# Designing a minibinder for a Streptomyces RICIN domain-containing protein

The target is a RICIN domain-containing protein from an unclassified Streptomyces.

Target sequence: MGTKRCLAVPNDSTANGTQLFQWTCSNGTEQLWRLENVAGGNGDRYIVRNSNSQKCLAMPGASVEDGVQAIQWACSGDDEQVWIHDSIGRVRNLHSGKCLVVPSGSTTIGTRVIQWPCTTGDEQKWTW

Starting binder: RNYNPFTDDDDRELRSNGFTPSQVAYVRRKWEPHLARIRAALAANGGVVDVKIKLEPYNFADQ

The predicted pose of the binder on its target:
Amino acid sequence: MGTKRCLAVPNDSTANGTQLFQWTCSNGTEQLWRLENVAGGNGDRYIVRNSNSQKCLAMPGASVEDGVQAIQWACSGDDEQVWIHDSIGRVRNLHSGKCLVVPSGSTTIGTRVIQWPCTTGDEQKWTW
Amino acid sequence: RNYNPFTDDDDRELRSNGFTPSQVAYVRRKWEPHLARIRAALAANGGVVDVKIKLEPYNFADQ
Repeated sequence: MGTKRCLAVPNDSTANGTQLFQWTCSNGTEQLWRLENVAGGNGDRYIVRNSNSQKCLAMPGASVEDGVQAIQWACSGDDEQVWIHDSIGRVRNLHSGKCLVVPSGSTTIGTRVIQWPCTTGDEQKWTW
Repeated sequence: RNYNPFTDDDDRELRSNGFTPSQVAYVRRKWEPHLARIRAALAANGGVVDVKIKLEPYNFADQ
């Protein structure tokens, strides 16, 4: 457990557009997220609100491009802020259809969290 | 665009990436308790639950 990495907002930022990283799991509210069900699907769609900033996990500009880093942004309910946690541990963006990934499965703190085509690899495997 | 990770397409995707049927069963069995816990918490709390979102490797040693 002590070497686990968590999705986090750096520096306790509350700013729109702040890019997200993986970080050592801690007690900080910048790594605490509130899942809120949204209408549609089979109860498996969520907005993901940061407990520090109250902003939502989002893809910037509703990007569908590979390698684009996830951000926090004022919660809108639009599809680029809606996520699906699937039966094999992936977190899929409703708009792009792509998955949250840590490149190469890195365990280095401060590694960017991006969207990438969904695969079955460890780099896209998240628990909540 | 229709993303539904709980369809036959999930199994097909795992198999196409080299997972054996027993590995597919393992993946589903590993995640089922996490999904059940989250869904129960959401039901108990009006559709809201607080979590940490952790990277959780489960590499099958080169399946």

All structures here, and all verdicts on whether binding rises, falls or holds, are computed rather than measured.

1. Does binding survive the binder replacements R1F and N59K intact? Yes, it is predicted to hold. F1 finds target I84, R92, L94 and G97, where arginine had no steady partner, while K59 gives up a faint touch on target D122. The new contacts bring no net gain, so the starting binder remains the reference, the best design so far.

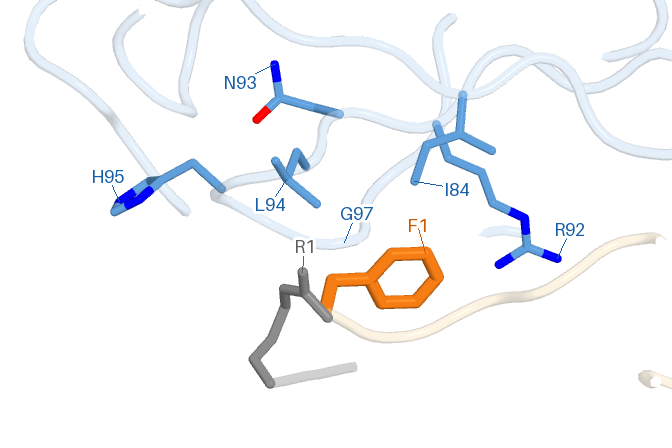
R1F near target I84, R92, L94 and G97, with the old side chain gray, the new one orange and target residues blue. The close-ups each come from a single predicted structure, whose polar contacts are dashed; the text counts only contacts that most of the models share.

2. How would binding shift if the binder took on Y3M and R39K? It would probably not shift, by prediction. Loop position 3 has no steady partner either way, and R39, in the second helix, only grazed target N42, G43 and D44, so there seems little to lose.

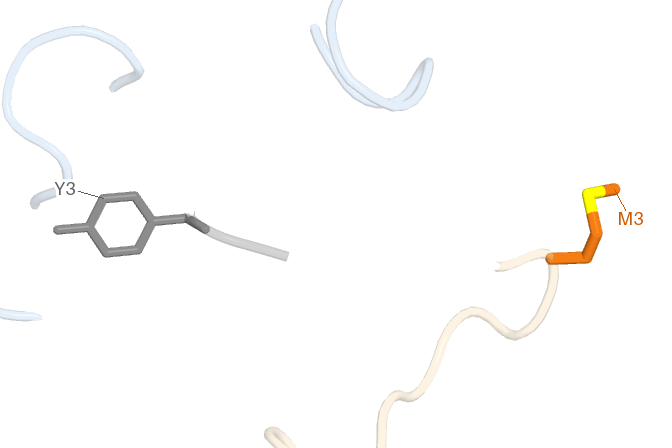
Y3M, with the old binder laid onto the new pose and no target residue close enough to draw.

3. Is F6H with N59Y an upgrade? No, more of a predicted sidegrade. Y59 hydrogen-bonds to target K125 and the T120 backbone, but H6 loses the phenylalanine's contact with target S87, and binder P57 and Y58 shed contacts too. Gains and losses may cancel.

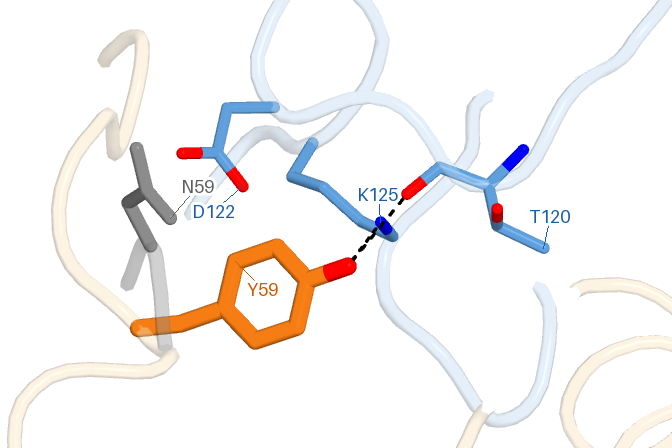
N59Y with target T120, D122 and K125, the old binder laid onto the new pose.

4. In which direction do Y3D and V48I push binding? Nowhere; computed binding stays put. D3 merely brushes target D44. On the binder's strand, the larger I48 keeps valine's contact with target R34 but loses E36.

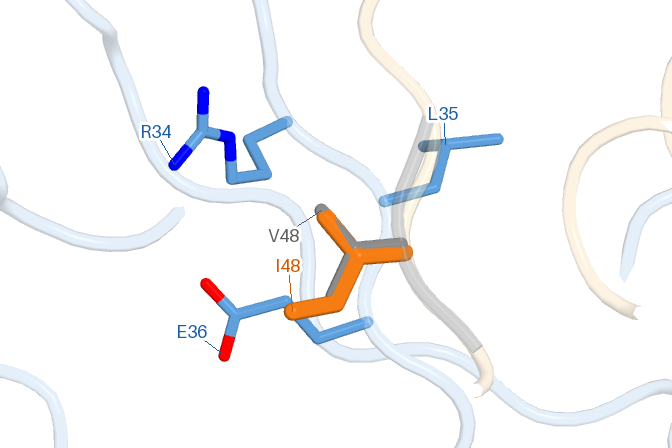
V48I beside target R34, L35 and E36.

5. Does binding come through L14A and G47S intact? No, it is predicted to weaken. In the reference, L14 of the first helix rests against target I88, and G47 bonds backbone to backbone with target N37. Alanine may leave I88 less covered, but this candidate cannot be placed reliably, so the cause is uncertain.

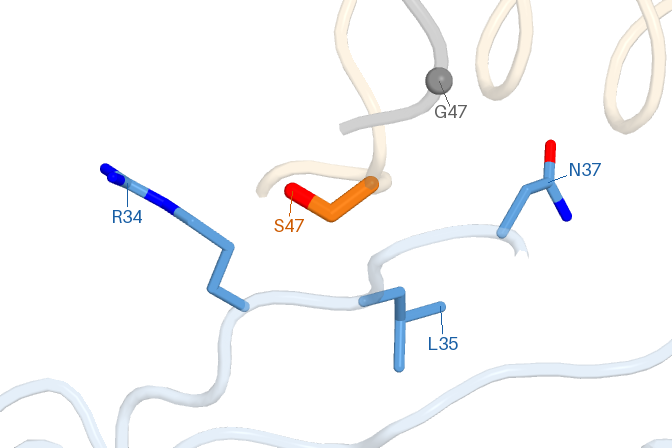
G47S laid onto the earlier design's pose, near target R34, L35 and N37.

6. What would L14F and E56V do to binding? Probably little, the model says. F14 still covers target I88 and also reaches T120. V56 gives up a salt bridge to target K4 but keeps its backbone bond to K125 and leans on D122, K125 and W126, which may compensate.

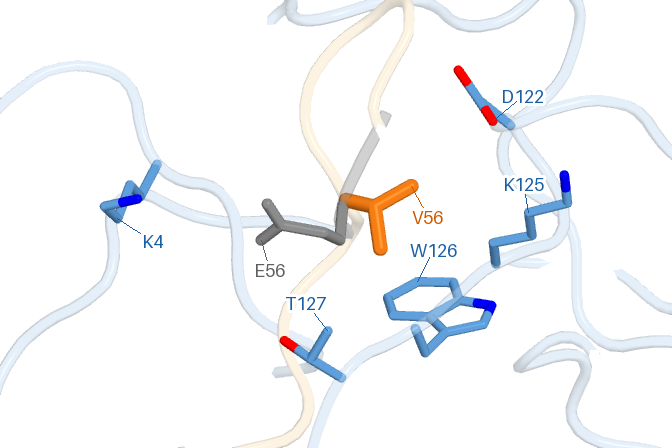
E56V among target K4, D122, K125, W126 and T127.

7. Do I38F and V49T make an upgrade? No, they are modelled as a sidegrade. In the second helix, F38 keeps target W128 and adds L35 and Y46. T49, branched like valine, preserves the strand's backbone bond and side-chain contact with target L35.

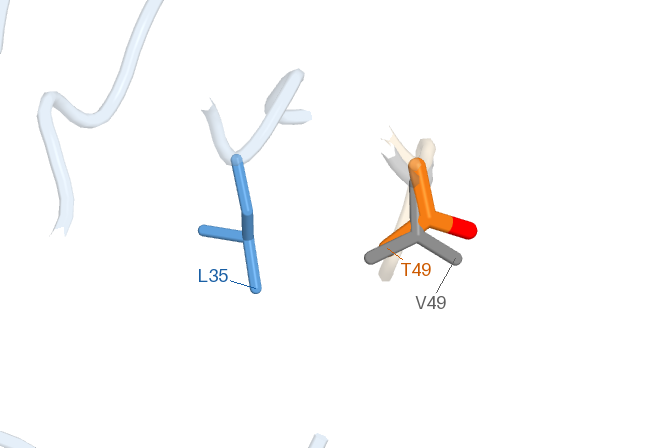
V49T against target L35.

8. Which way do I38L and G47Q move binding? Neither way, as predicted. L38 exchanges target W128 for L35, one hydrophobic partner for another. Q47 retains the bond to target N37, which uses the backbone and evidently does not require glycine.

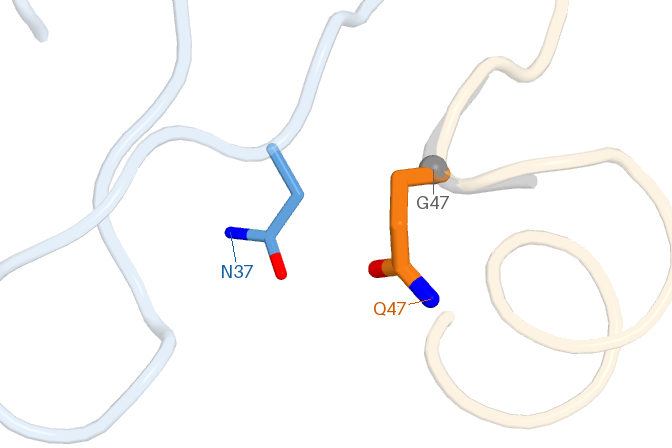
G47Q beside target N37.

9. Does binding withstand R28A and E56V? Yes, it is expected to stay intact. R28, in the second helix, had no steady partner, and alanine only skims target S87. V56 again trades the salt bridge with target K4 for contact with D122, K125 and W126, suggesting that the bridge is dispensable.

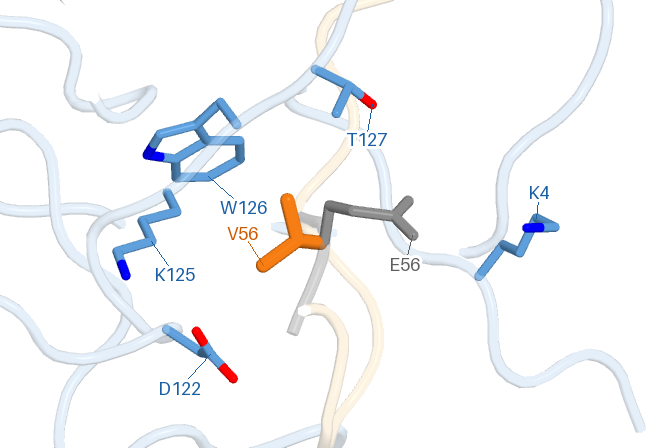
E56V with target K4, D122, K125, W126 and T127.

10. How would binding respond to R1Q and G47S? It is predicted to stay about level. R1 had no stable contact and G47 bonded to target N37, but the new arrangement is too uncertain to describe. Since G47S is tolerated here, L14A becomes the likelier cause of candidate 5's decline.

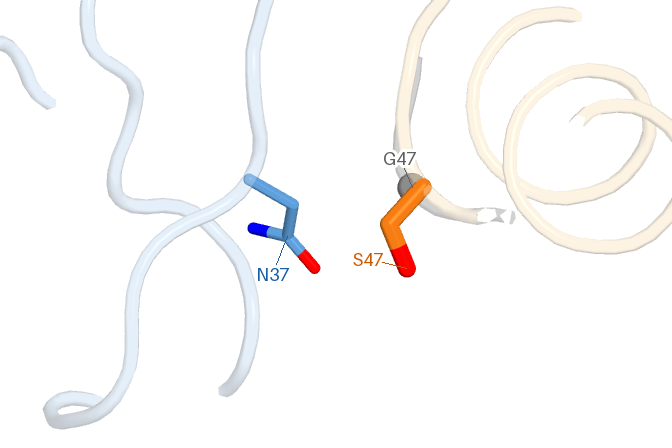
G47S near target N37.

11. Is P5Y with K54V an upgrade? Yes, a large predicted upgrade, and both replacements enter the reference. V54 keeps lysine's contacts with target C6 and C25 and its backbone bond to T127, and adds K4. Valine suits a strand and removes a positive charge near that target lysine. Position 5 only brushes target S87 before and after, yet binder R1 and N2 now reach target N42, so either replacement could be contributing.

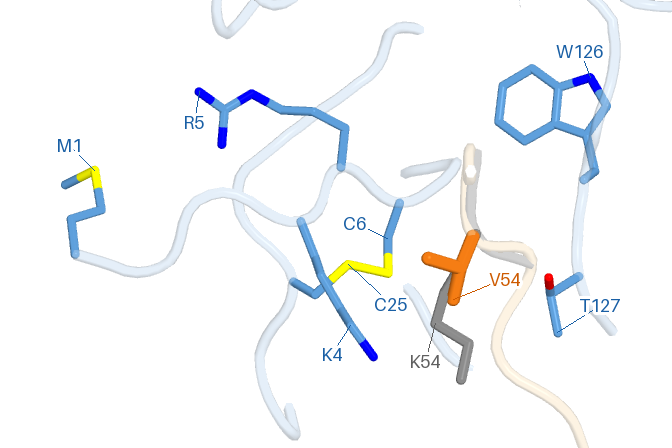
K54V among target K4, C6, C25 and T127.

12. In which direction do Y5E and D10S push binding? Downward, in the prediction, so neither is kept. In the first helix, S10 preserves aspartate's hydrogen bond to target S87 and contact with I88. E5 has no steady partner, and binder R1 and N2 let go of target N42, hinting at a loosened N-terminal loop.

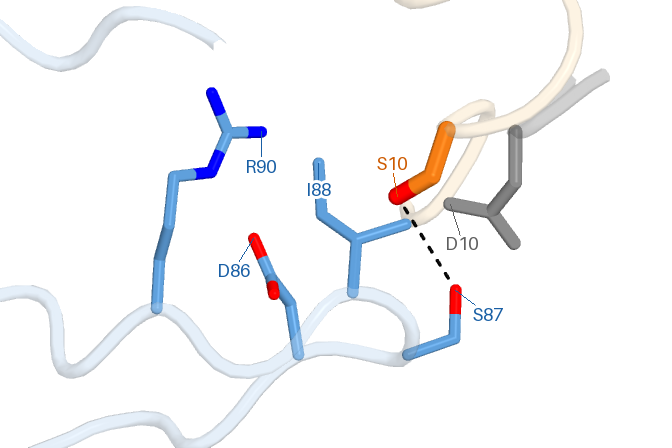
D10S near target D86, S87, I88 and R90.

13. Does binding survive E56S and P57R intact? Yes, it is computed to be about the same, and the reference stands. S56 loses the salt bridge to target K4 but still hydrogen-bonds to K125 and T127. R57 adds a salt bridge to target D122, which proline simply lay against, perhaps balancing the loss.

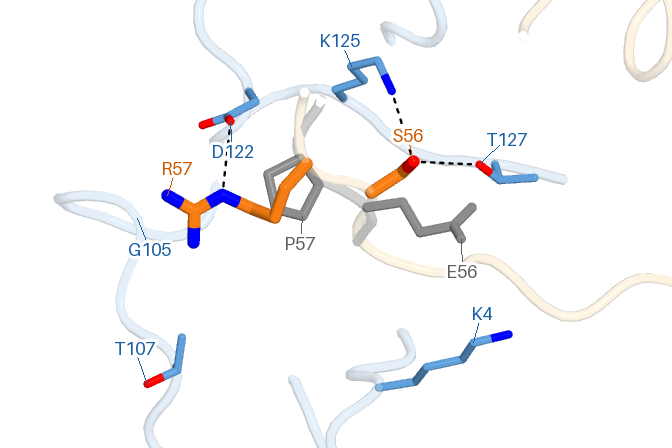
E56S and P57R with target K4, D122, K125 and T127.

14. How would binding shift with R1K and Y5F? It would likely weaken, according to the model. F5 gains a backbone bond to target S87, but K1 loses arginine's backbone bond to target N42, and binder N2 and Y3 release target N42 and D44. Even conservative replacements seem able to unsettle this loop.

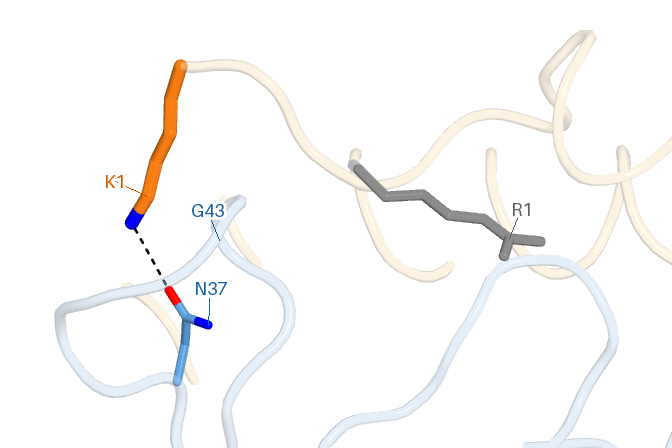
R1K near target N37 and G43, the old binder laid onto the new pose.

15. Are F19Y and I38M an upgrade? Yes, by a wide predicted margin, and both join the reference. Y19 keeps the ring against target T120, while its added hydroxyl can explain new hydrogen bonds to target K125 and the T120 backbone. M38 touches target W128 as isoleucine did. The contacts point toward tyrosine, though neither replacement is tested alone.

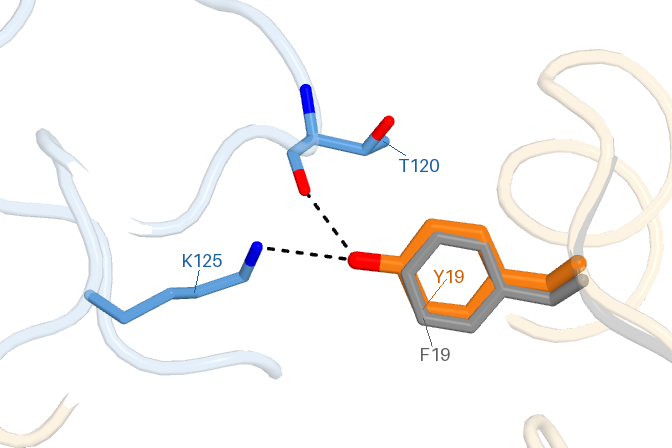
F19Y with target T120 and K125.

16. Where do D50I and L55F send binding? Upward, by computation, and this candidate becomes the reference. I50 swaps a salt bridge with target R34 for nonpolar contact with L32 and R34. F55 keeps leucine's backbone bond to target R5 and its hold on V102 and W126, and now also presses against R5, G105 and E123. Both strand positions plausibly bury more surface.

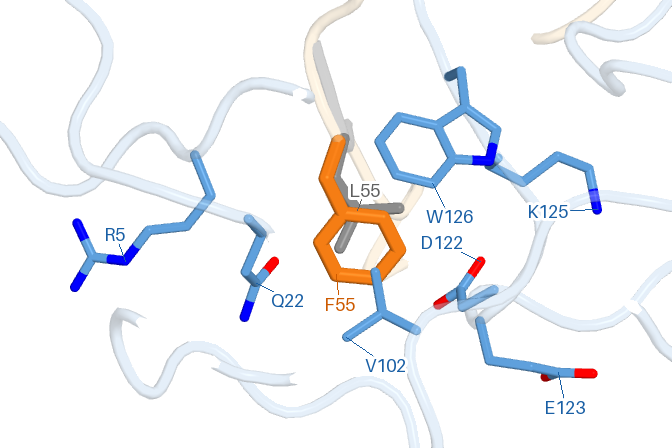
L55F among target R5, V102, E123 and W126.

17. Does binding come through Y19A and E56Q intact? No, it is predicted to weaken sharply. A19 loses tyrosine's contacts with target T120 and K125. Q56 still touches target K4 but loses the salt bridge and its bonds to K125 and T127. The tolerated valine and serine both kept the K125 backbone bond, so damage may come from either position.

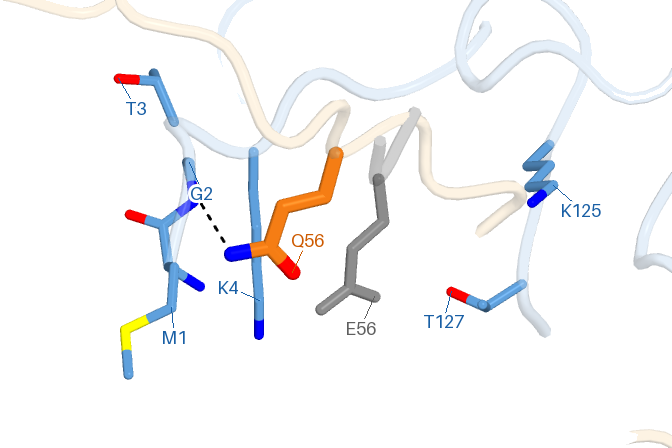
E56Q near target K4, K125 and T127.

18. What would happen to binding with F55I and N59D? It would likely fall steeply, the prediction says. I55 keeps most of the ring's partners but loses target G105. D59 loses a backbone bond to target D122 and brings a negative charge near that aspartate. Poorer filling and repulsion are both plausible causes.

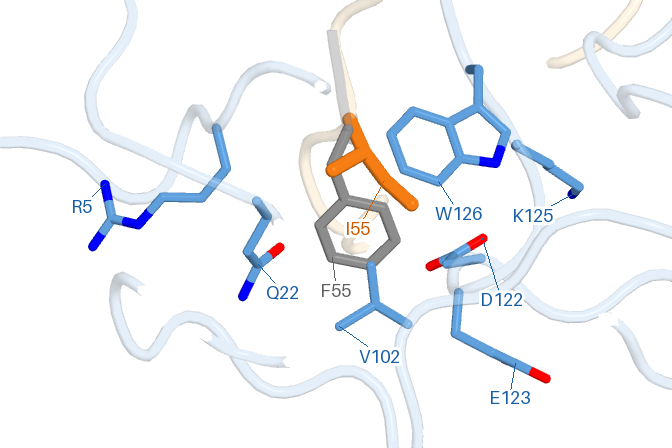
F55I among target R5, V102, E123 and W126.

19. Is Y3K with H34L an upgrade? No, a large predicted downgrade. Unlike in the starting binder, Y3 in the reference lies against target D44, I84, D86 and R92, and lysine holds none of them. In the second helix, L34 touches target T127 but loses histidine's hydrogen bond to the W128 backbone. Either loss may matter.

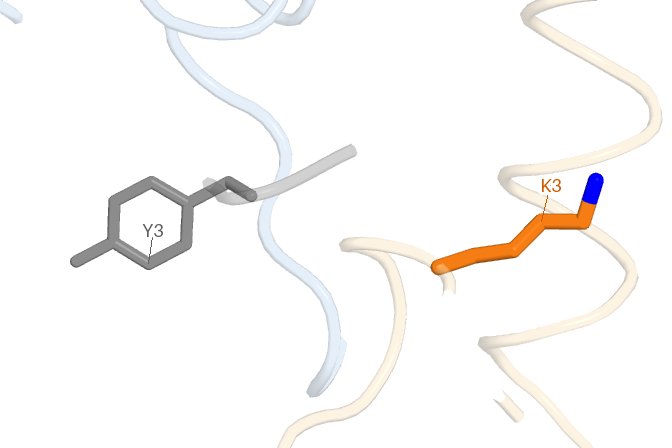
Y3K, with the old binder laid onto the new pose and no target residue near enough to draw.

The best design overall is candidate 16, which carries P5Y, F19Y, I38M, D50I, K54V and L55F and is predicted to bind far better than the start.

Final binder: RNYNYFTDDDDRELRSNGYTPSQVAYVRRKWEPHLARMRAALAANGGVVIVKIVFEPYNFADQ

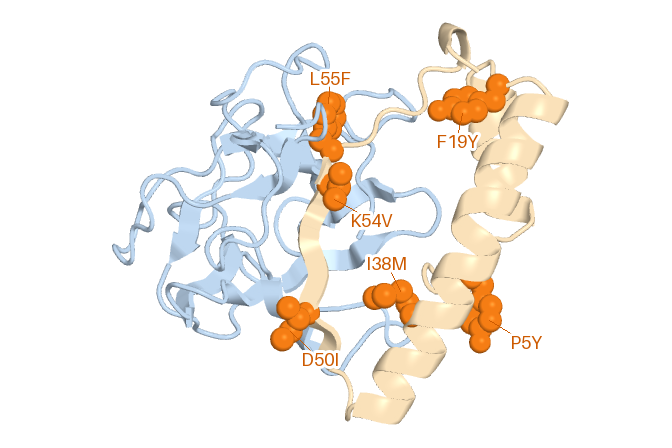
The final complex, with the target pale blue, the binder pale orange and side chains that differ from the start as orange spheres.

So what does this target want? The predictions favor a binder strand, positions 48 to 55, whose backbone pairs with target L35, W33, L7, T127 and R5. They favor mostly hydrophobic side chains along it: branched ones such as I50, V51, I53 and V54, and an aromatic ring at 55 against target V102 and W126.

Around the strand, they favor a bulky hydrophobic residue at binder 14 and tryptophan at 31 over target I88, tyrosine at 19 bonding to target T120 and K125, and histidine at 34 bonding to target W128. The binder's N-terminal loop does best with R1, Y3 and Y5, lying along target N42 to D44. Binder 38 accepts several hydrophobic side chains, and 56 can do without its charge where the backbone bond to target K125 persists.

The predictions disfavor alanine at binder 14 or 19, disturbing the seated N-terminal loop, and isoleucine at 55 combined with an acid at 59 near target D122. Because replacements come in pairs throughout, each single-position preference remains an inference.